Researcher: The target is ferredoxin: MTFVVTDNCKGCRFTDCVAVCPVECFHGDDEMLYIDPEECIDCGACVPECPVEAIYDEAQLPEDQQHWLKLNAERAPKLPVVSEQTDPLPGAEERKQQLGF
The starting design is an 84-residue minibinder: SIRLMIRVLDLVLDEGSLQYRVLRPELSEDDAREAERIISELESIRSDLIRYGGDVAEVIAEIRRIARRYVRRIKRKWMDYQAR

Structure prediction before any mutation:
């Protein structure tokens, strides 16, 4: 089992999850983060840290978001590791409010 | 914060111990010893952090060095086990 970053991260990229990850499994581009399932150790520490609740246990991934499992697995290895917390994207706080958080 | 890092260590040790107990019959002696060393080292970090505190950035860096050894030796076997 692994954990999966979903579409709430897109346009936000708060990176609070990176600060608590005991491995370097978060990778990112200019829109969001992705988890590499080969590197994740299944501890779940990242889930409560996301301000927009973008991260799910694979087993609890909503039906309409199942495609994110494959996207994380495919994209994360091709992107740079994010090993330190960084500033959120411009507009992330507004998007957070629009998402209802 | 130190409390958050203790929480991270609790979660990592709980999951790692579960995976080790499940996988132990299928591990080589060398892999089993390495898994046991990894668990023991993480327990020591947790104990030291509770007793003496520490620099959070240094603690997470040390956890990450140890966890890379786990990913190298154990994670593939765990994924294979779960796919059965």
């Amino acid at each position: 089992m692994t954990f999966v970053v979903t579409d709430n991260c897109k346009g936000c990229r708060f990176t609070d999850c990176v600060a608590v990850c005991p491995v370097e499994c978060f990778h990112g581009d200019d829109e969001m983060l992705y988890i590499d399932p080969e590197e994740c150790i299944d501890c779940g520490a990242c889930v409560p840290e996301c301000p927009v609740e973008a991260i799910y246990d694979e087993a609890q991934l909503p039906e309409d978001q199942q495609h994110w499992l494959k996207l994380n697995a495919e994209r994360a290895p091709k992107l740079p590791v994010v090993s330190e917390q960084t500033d959120p994207l411009p507009g992330a706080e507004e998007r957070k409010q629009q998402l209802g958080f | 914060s130190i409390r958050l890092m203790i929480r991270v260590l609790d979660l990592v040790l709980d999951e790692g111990s579960l995976q080790y107990r499940v996988l132990r019959p299928e591990l080589s002696e060398d892999d089993a010893r390495e898994a046991e060393r990894i668990i023991s080292e993480l327990e020591s970090i947790r104990s030291d952090l509770i007793r003496y505190g520490g620099d959070v950035a240094e603690v997470i860096a040390e956890i990450r060095r140890i966890a890379r050894r786990y990913v190298r030796r154990i994670k593939r076997k765990w994924m294979d086990y779960q796919a059965r």
Where do they meet?

Modeller: Binder helices 1 and 3 cover a site made mostly of loops. The target offers nonpolar V20, P22, I41 and C43, acidic E24, E38 and D42, and exposed backbone. All structures and outcomes here are computed predictions, not laboratory measurements.

Researcher: Each round starts from the best so far, the working design. What does R to Y at position 68 do?

Modeller: It ranks far lower. Binder R68, on helix 3, forms a salt bridge with target E24, whereas the variant cannot be placed reliably. Losing the positive charge is a likely cause.

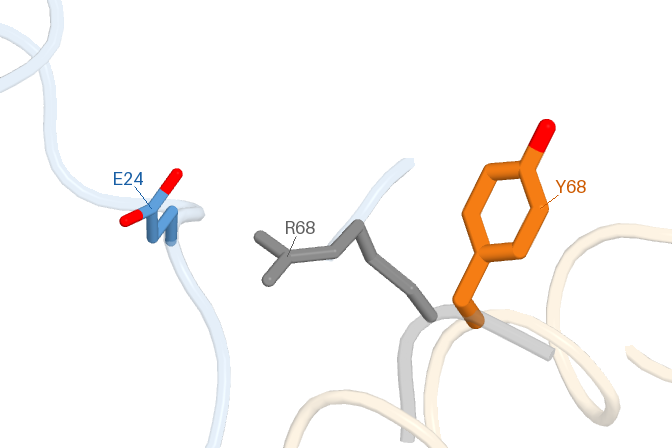
R to Y at position 68, with the old side chain gray, the new one orange and target E24 blue. These views use one predicted model apiece and draw its polar contacts as dashes; a bond that most other predictions lack is treated as absent in the text.

Researcher: And Q to Y at position 19, on helix 1?

Modeller: Predicted affinity decreases sharply. Glutamine only grazes target I41 and D42, and tyrosine leaves the binding position uncertain. The ring may not fit, but such faint contacts explain little.

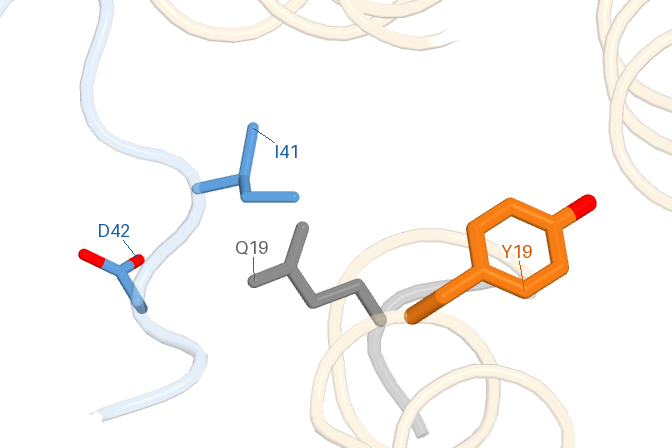
Q to Y at position 19, overlaid on the earlier design's pose, with target I41 and D42.

Researcher: What about I to Y at position 63, on helix 3?

Modeller: That is predicted to be very damaging. Isoleucine rests against target P22, while tyrosine yields no dependable complex. Its large, polar-tipped ring may crowd this nonpolar spot.

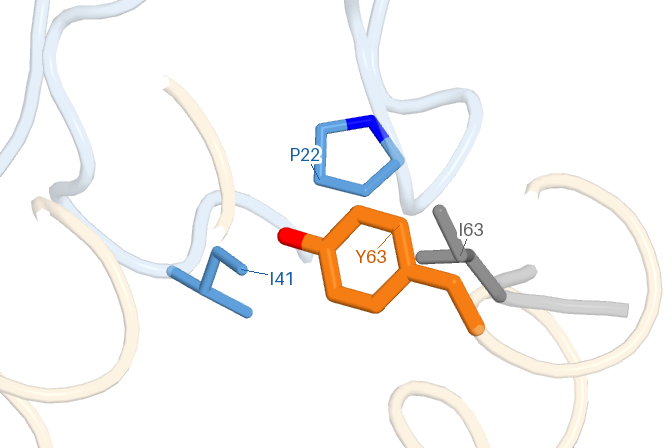
I to Y at position 63, with target P22 and I41.

Researcher: Next door, R to V at position 64?

Modeller: It ranks much worse. Arginine hydrogen-bonds to the backbone of target V18, C21 and S83 and lies against P22. Valine's short side chain cannot donate hydrogen bonds, probably explaining why no convincing arrangement emerges.

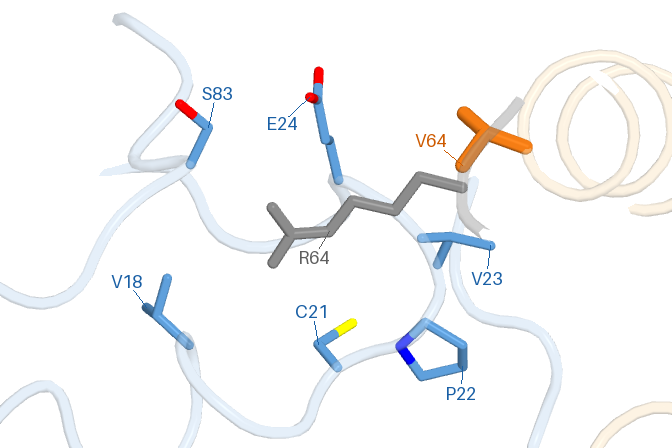
R to V at position 64, with target V18, C21, P22 and S83.

Researcher: How does Y to V at position 70 fare?

Modeller: It ranks far lower. Tyrosine on helix 3 contacts target I41, and with valine the binder's placement is unresolved. The smaller side chain may lack the necessary reach.

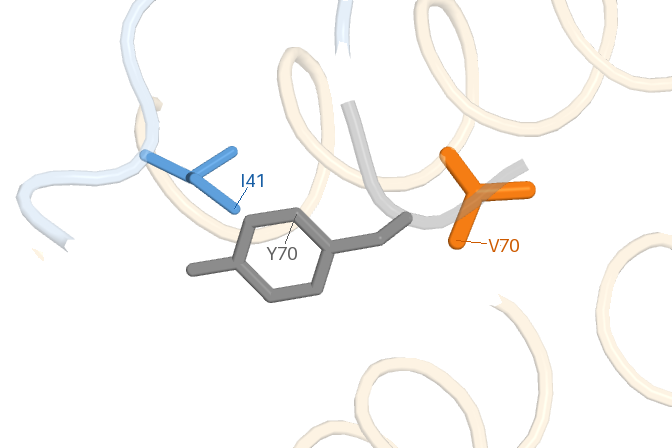
Y to V at position 70, with target I41.

Researcher: And I to G at position 63?

Modeller: The replacement is predicted to be very harmful. Glycine removes the side chain that meets target P22, and no reliable complex results. Alongside tyrosine's result, this suggests that size must match, though glycine may also loosen the helix.

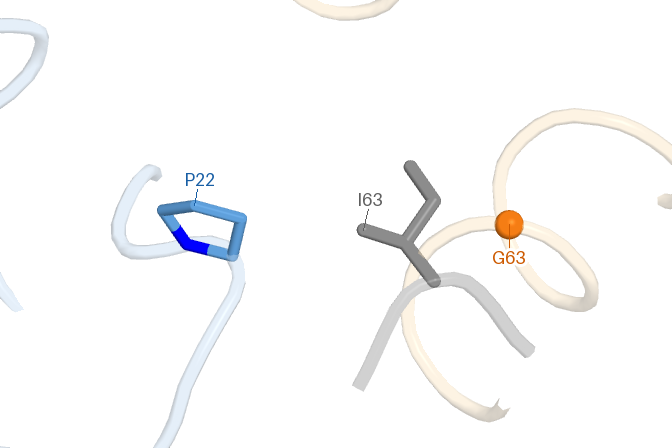
I to G at position 63, with target P22.

Researcher: On helix 1, what does E to H at position 15 do?

Modeller: It ranks lower. Glutamate sits against the like-charged target D42, whereas histidine hydrogen-bonds to that residue's backbone and touches C43. Binder V8 also gains target P22. However, binder V12 loses target C43, and binder K75 and W78 lose hydrogen bonds to target P37 and D42, respectively. Those losses may outweigh the relief of repulsion.

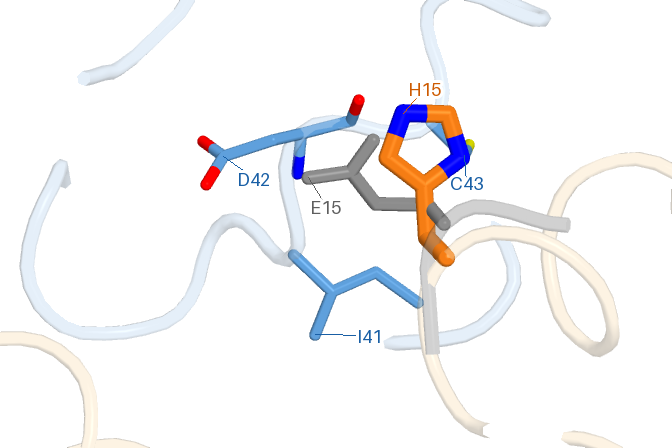
E to H at position 15, with target I41, D42 and C43.

Researcher: What about I to M at position 60, on helix 3?

Modeller: Predicted affinity increases greatly, and this becomes the working design. Isoleucine merely skims target A19, C21 and P22, while methionine settles against V20, plausibly because its longer, flexible chain reaches that nonpolar surface. New salt bridges may contribute too, from binder R7 to target E49 and binder R64 to target E24.

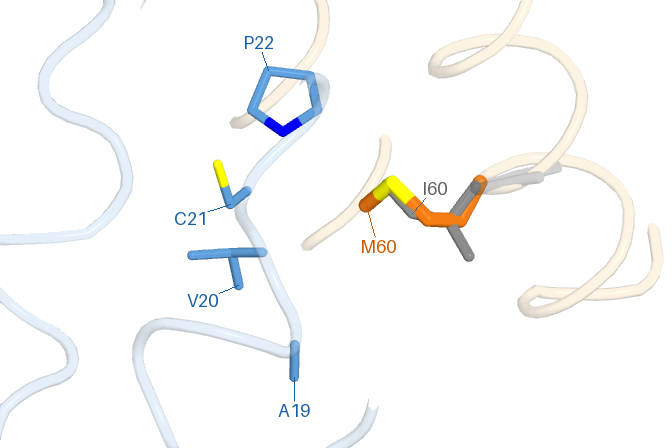
I to M at position 60, with target A19, V20, C21 and P22.

Researcher: With that carried forward, V to I at position 12?

Modeller: It ranks worse. Valine on helix 1 meets target P22, I41 and C43, but isoleucine loses C43. The extra carbon seems to spoil a close fit.

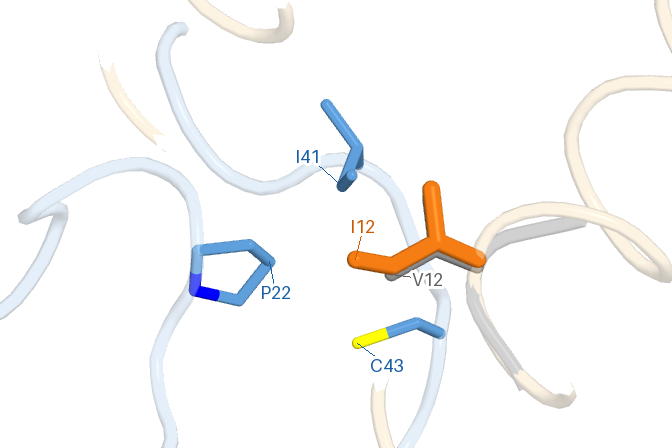
V to I at position 12, with target P22, I41 and C43.

Researcher: And W to Y at position 78, on helix 3?

Modeller: Predicted affinity decreases. Tryptophan donates a hydrogen bond to target D42, which tyrosine scarcely reaches. Its hydroxyl is also a donor, but apparently a less well positioned one.

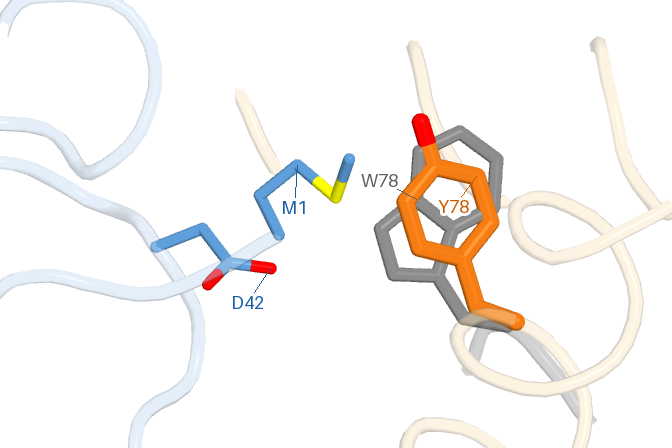
W to Y at position 78, with target M1 and D42.

Researcher: How about M to L at position 5, on helix 1?

Modeller: It is predicted to be tolerated, ranking about level, and is not kept. Methionine only brushes target A19, and leucine has no lasting contact. Elsewhere, binder R7 gains target P48, while binder V8 and A67 replace I63 against target P22.

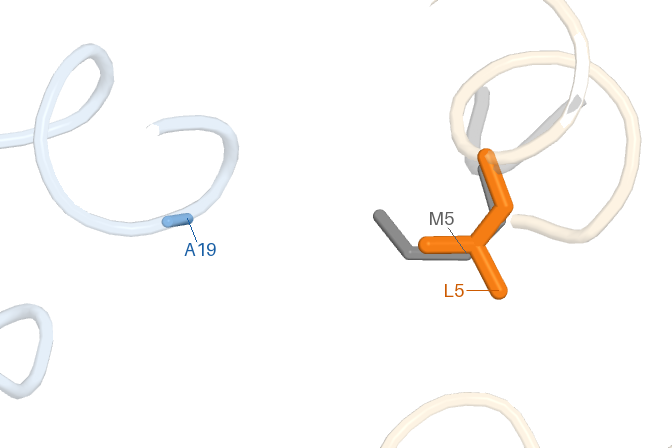
M to L at position 5, with target A19.

Researcher: What happens with R to M at position 64?

Modeller: It ranks far lower. Arginine now combines its backbone hydrogen bonds with a salt bridge to target E24, and methionine gives no trustworthy placement. Since neither valine nor the longer methionine substitutes, the charged, hydrogen-bonding tip probably matters.

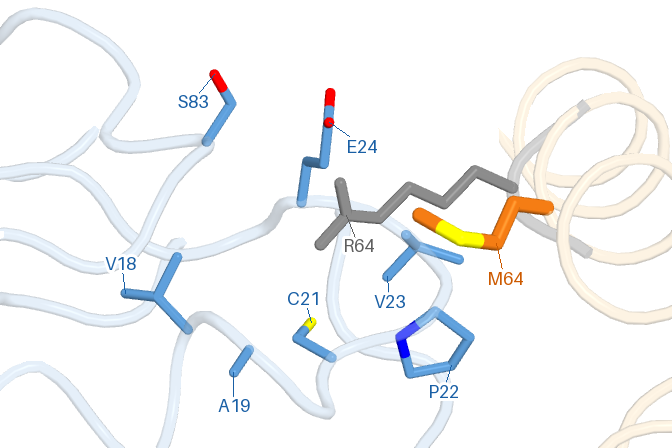
R to M at position 64, with target V18, C21, E24 and S83.

Researcher: And I to L at position 63?

Modeller: This is predicted to be harmful. Both side chains touch target P22, so the contacts do not explain it. Taken with tyrosine and glycine, it suggests a preference for isoleucine's shape as well as its size.

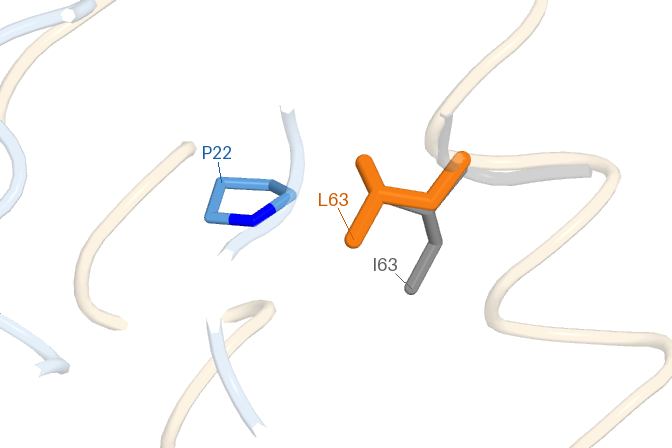
I to L at position 63, with target P22.

Researcher: What of M to I at position 5?

Modeller: The ranking is essentially unchanged, and methionine stays. Its faint contact with target A19 goes, binder V8 replaces I63 against target P22, and binder R7 loses its bridge to target E49. Both rounds at position 5 suggest that it is peripheral.

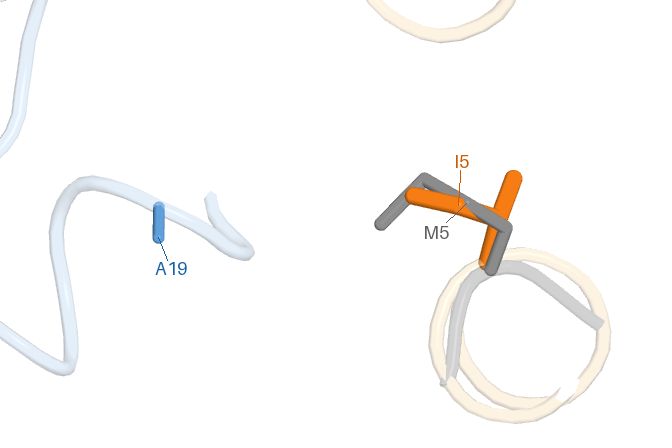
M to I at position 5, with target A19.

Researcher: On helix 3, A to L at position 67?

Modeller: Predicted affinity decreases steeply. Alanine lightly touches target P22, V23 and I41. Leucine presses against them, but the binder shifts. Binder V8 trades target V20 for C43 and binder K75 gains target I41, while binder R7 and L11 lose target E49 and A45, respectively. The added bulk probably pushes the surfaces out of register.

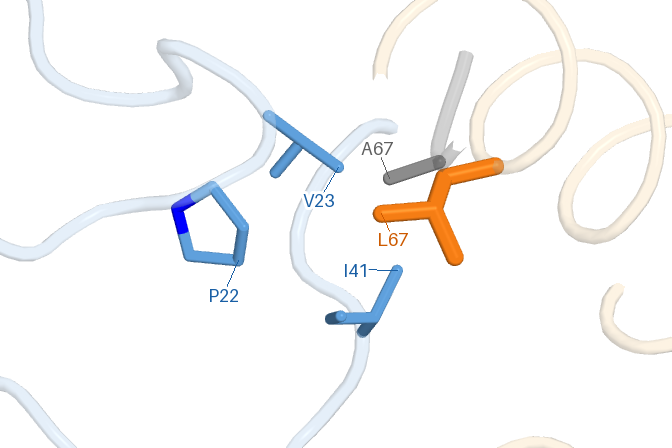
A to L at position 67, with target P22, V23 and I41.

Researcher: How does R to K at position 68 fare?

Modeller: It ranks higher and joins the working design. Lysine keeps the salt bridge to target E24 and adds close contact with V23 and E24, while binder A67 settles onto target P22. Unlike tyrosine, it preserves the charge, and its smaller tip may allow a snugger fit.

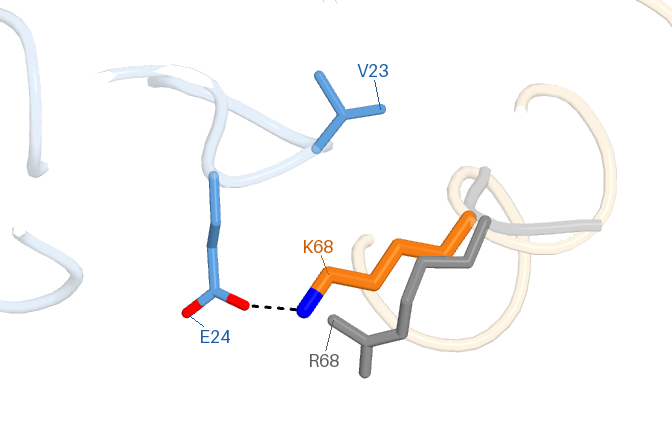
R to K at position 68, with target V23 and E24.

Researcher: And W to K at position 78?

Modeller: That ranks lower. In this working design tryptophan only grazes target D42, and lysine finds no consistent partner. Binder K75 also loses its bridge to target D42, and binder Q82 its packing against target M1. Positive charge near an acid seems insufficient here.

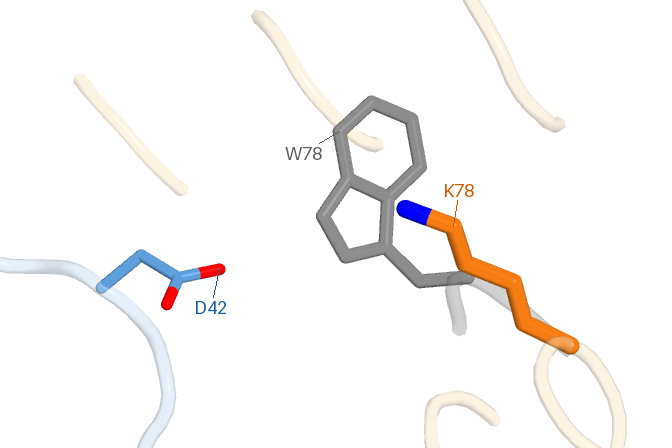
W to K at position 78, with target D42.

Researcher: What about L to F at position 4, on helix 1?

Modeller: It is predicted to be severely damaging. Leucine sits against target V20, whereas phenylalanine leaves the complex ill-defined. Both are nonpolar, so the rigid ring's bulk is the likelier problem.

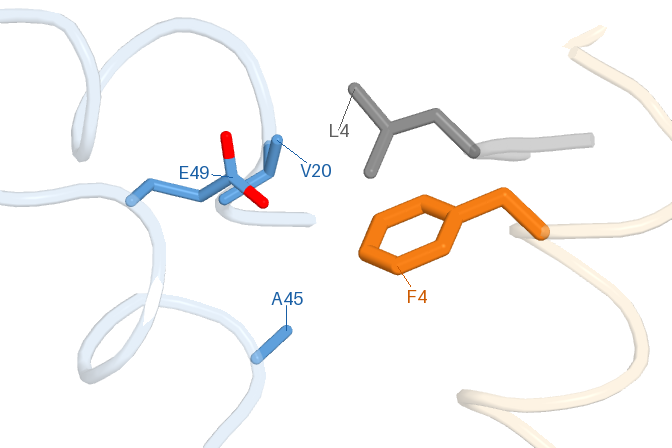
L to F at position 4, with target V20, A45 and E49.

Researcher: And G to L at position 16, on the same helix?

Modeller: It is predicted to be advantageous and is kept. Glycine has no stable target contact, while leucine covers nonpolar target I41 and may also steady the helix. Binder E15 gains target C43, although binder K75 loses its bridge to target D42 and binder Q82 its packing against target M1.

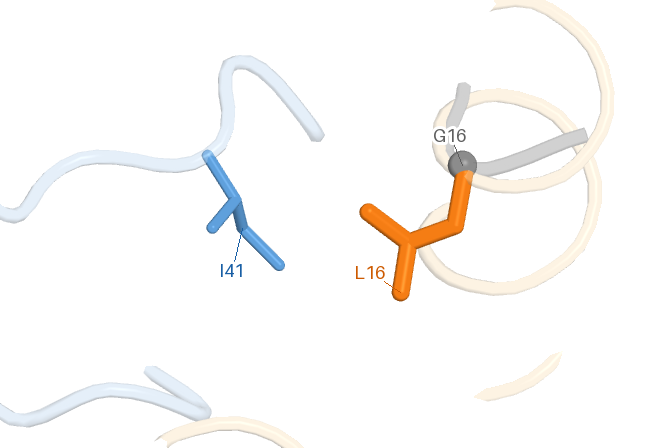
G to L at position 16, with target I41.

Researcher: Which design ranks best overall?

Modeller: The one combining I to M at position 60, R to K at position 68 and G to L at position 16. It ranks far higher than the start and has a confidently predicted interface.
Its sequence is: SIRLMIRVLDLVLDELSLQYRVLRPELSEDDAREAERIISELESIRSDLIRYGGDVAEVMAEIRRIAKRYVRRIKRKWMDYQAR

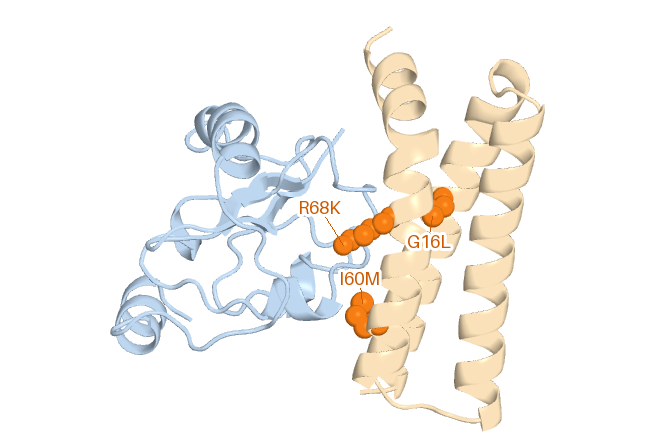
The final complex, with the target pale blue, the binder pale orange and side chains that differ from the start as orange spheres.

Researcher: What does this target want from a binder?

Modeller: The predictions favor closely fitted nonpolar side chains: binder L4 and M60 against target V20, binder V12, I63 and a small A67 around target P22, and binder L16 against target I41. Tyrosine is preferred to valine at binder position 70, although it is not among the final contacts.

They also favor well-placed polar groups. Binder R64 engages target backbone and E24, binder K68 pairs with that same acid, and binder W78 hydrogen-bonds to target D42. Binder R7 and R76 bridge to target E49 and E38, and binder K75 bonds to target backbone, though no round varies those positions.

The predictions argue against extra bulk at binder positions 4, 12, 19 and 67, reshaping 63, and removing the charge at 64 or 68. Histidine at 15 and tyrosine or lysine at 78 are also disfavored, however suitable they look beside an acid.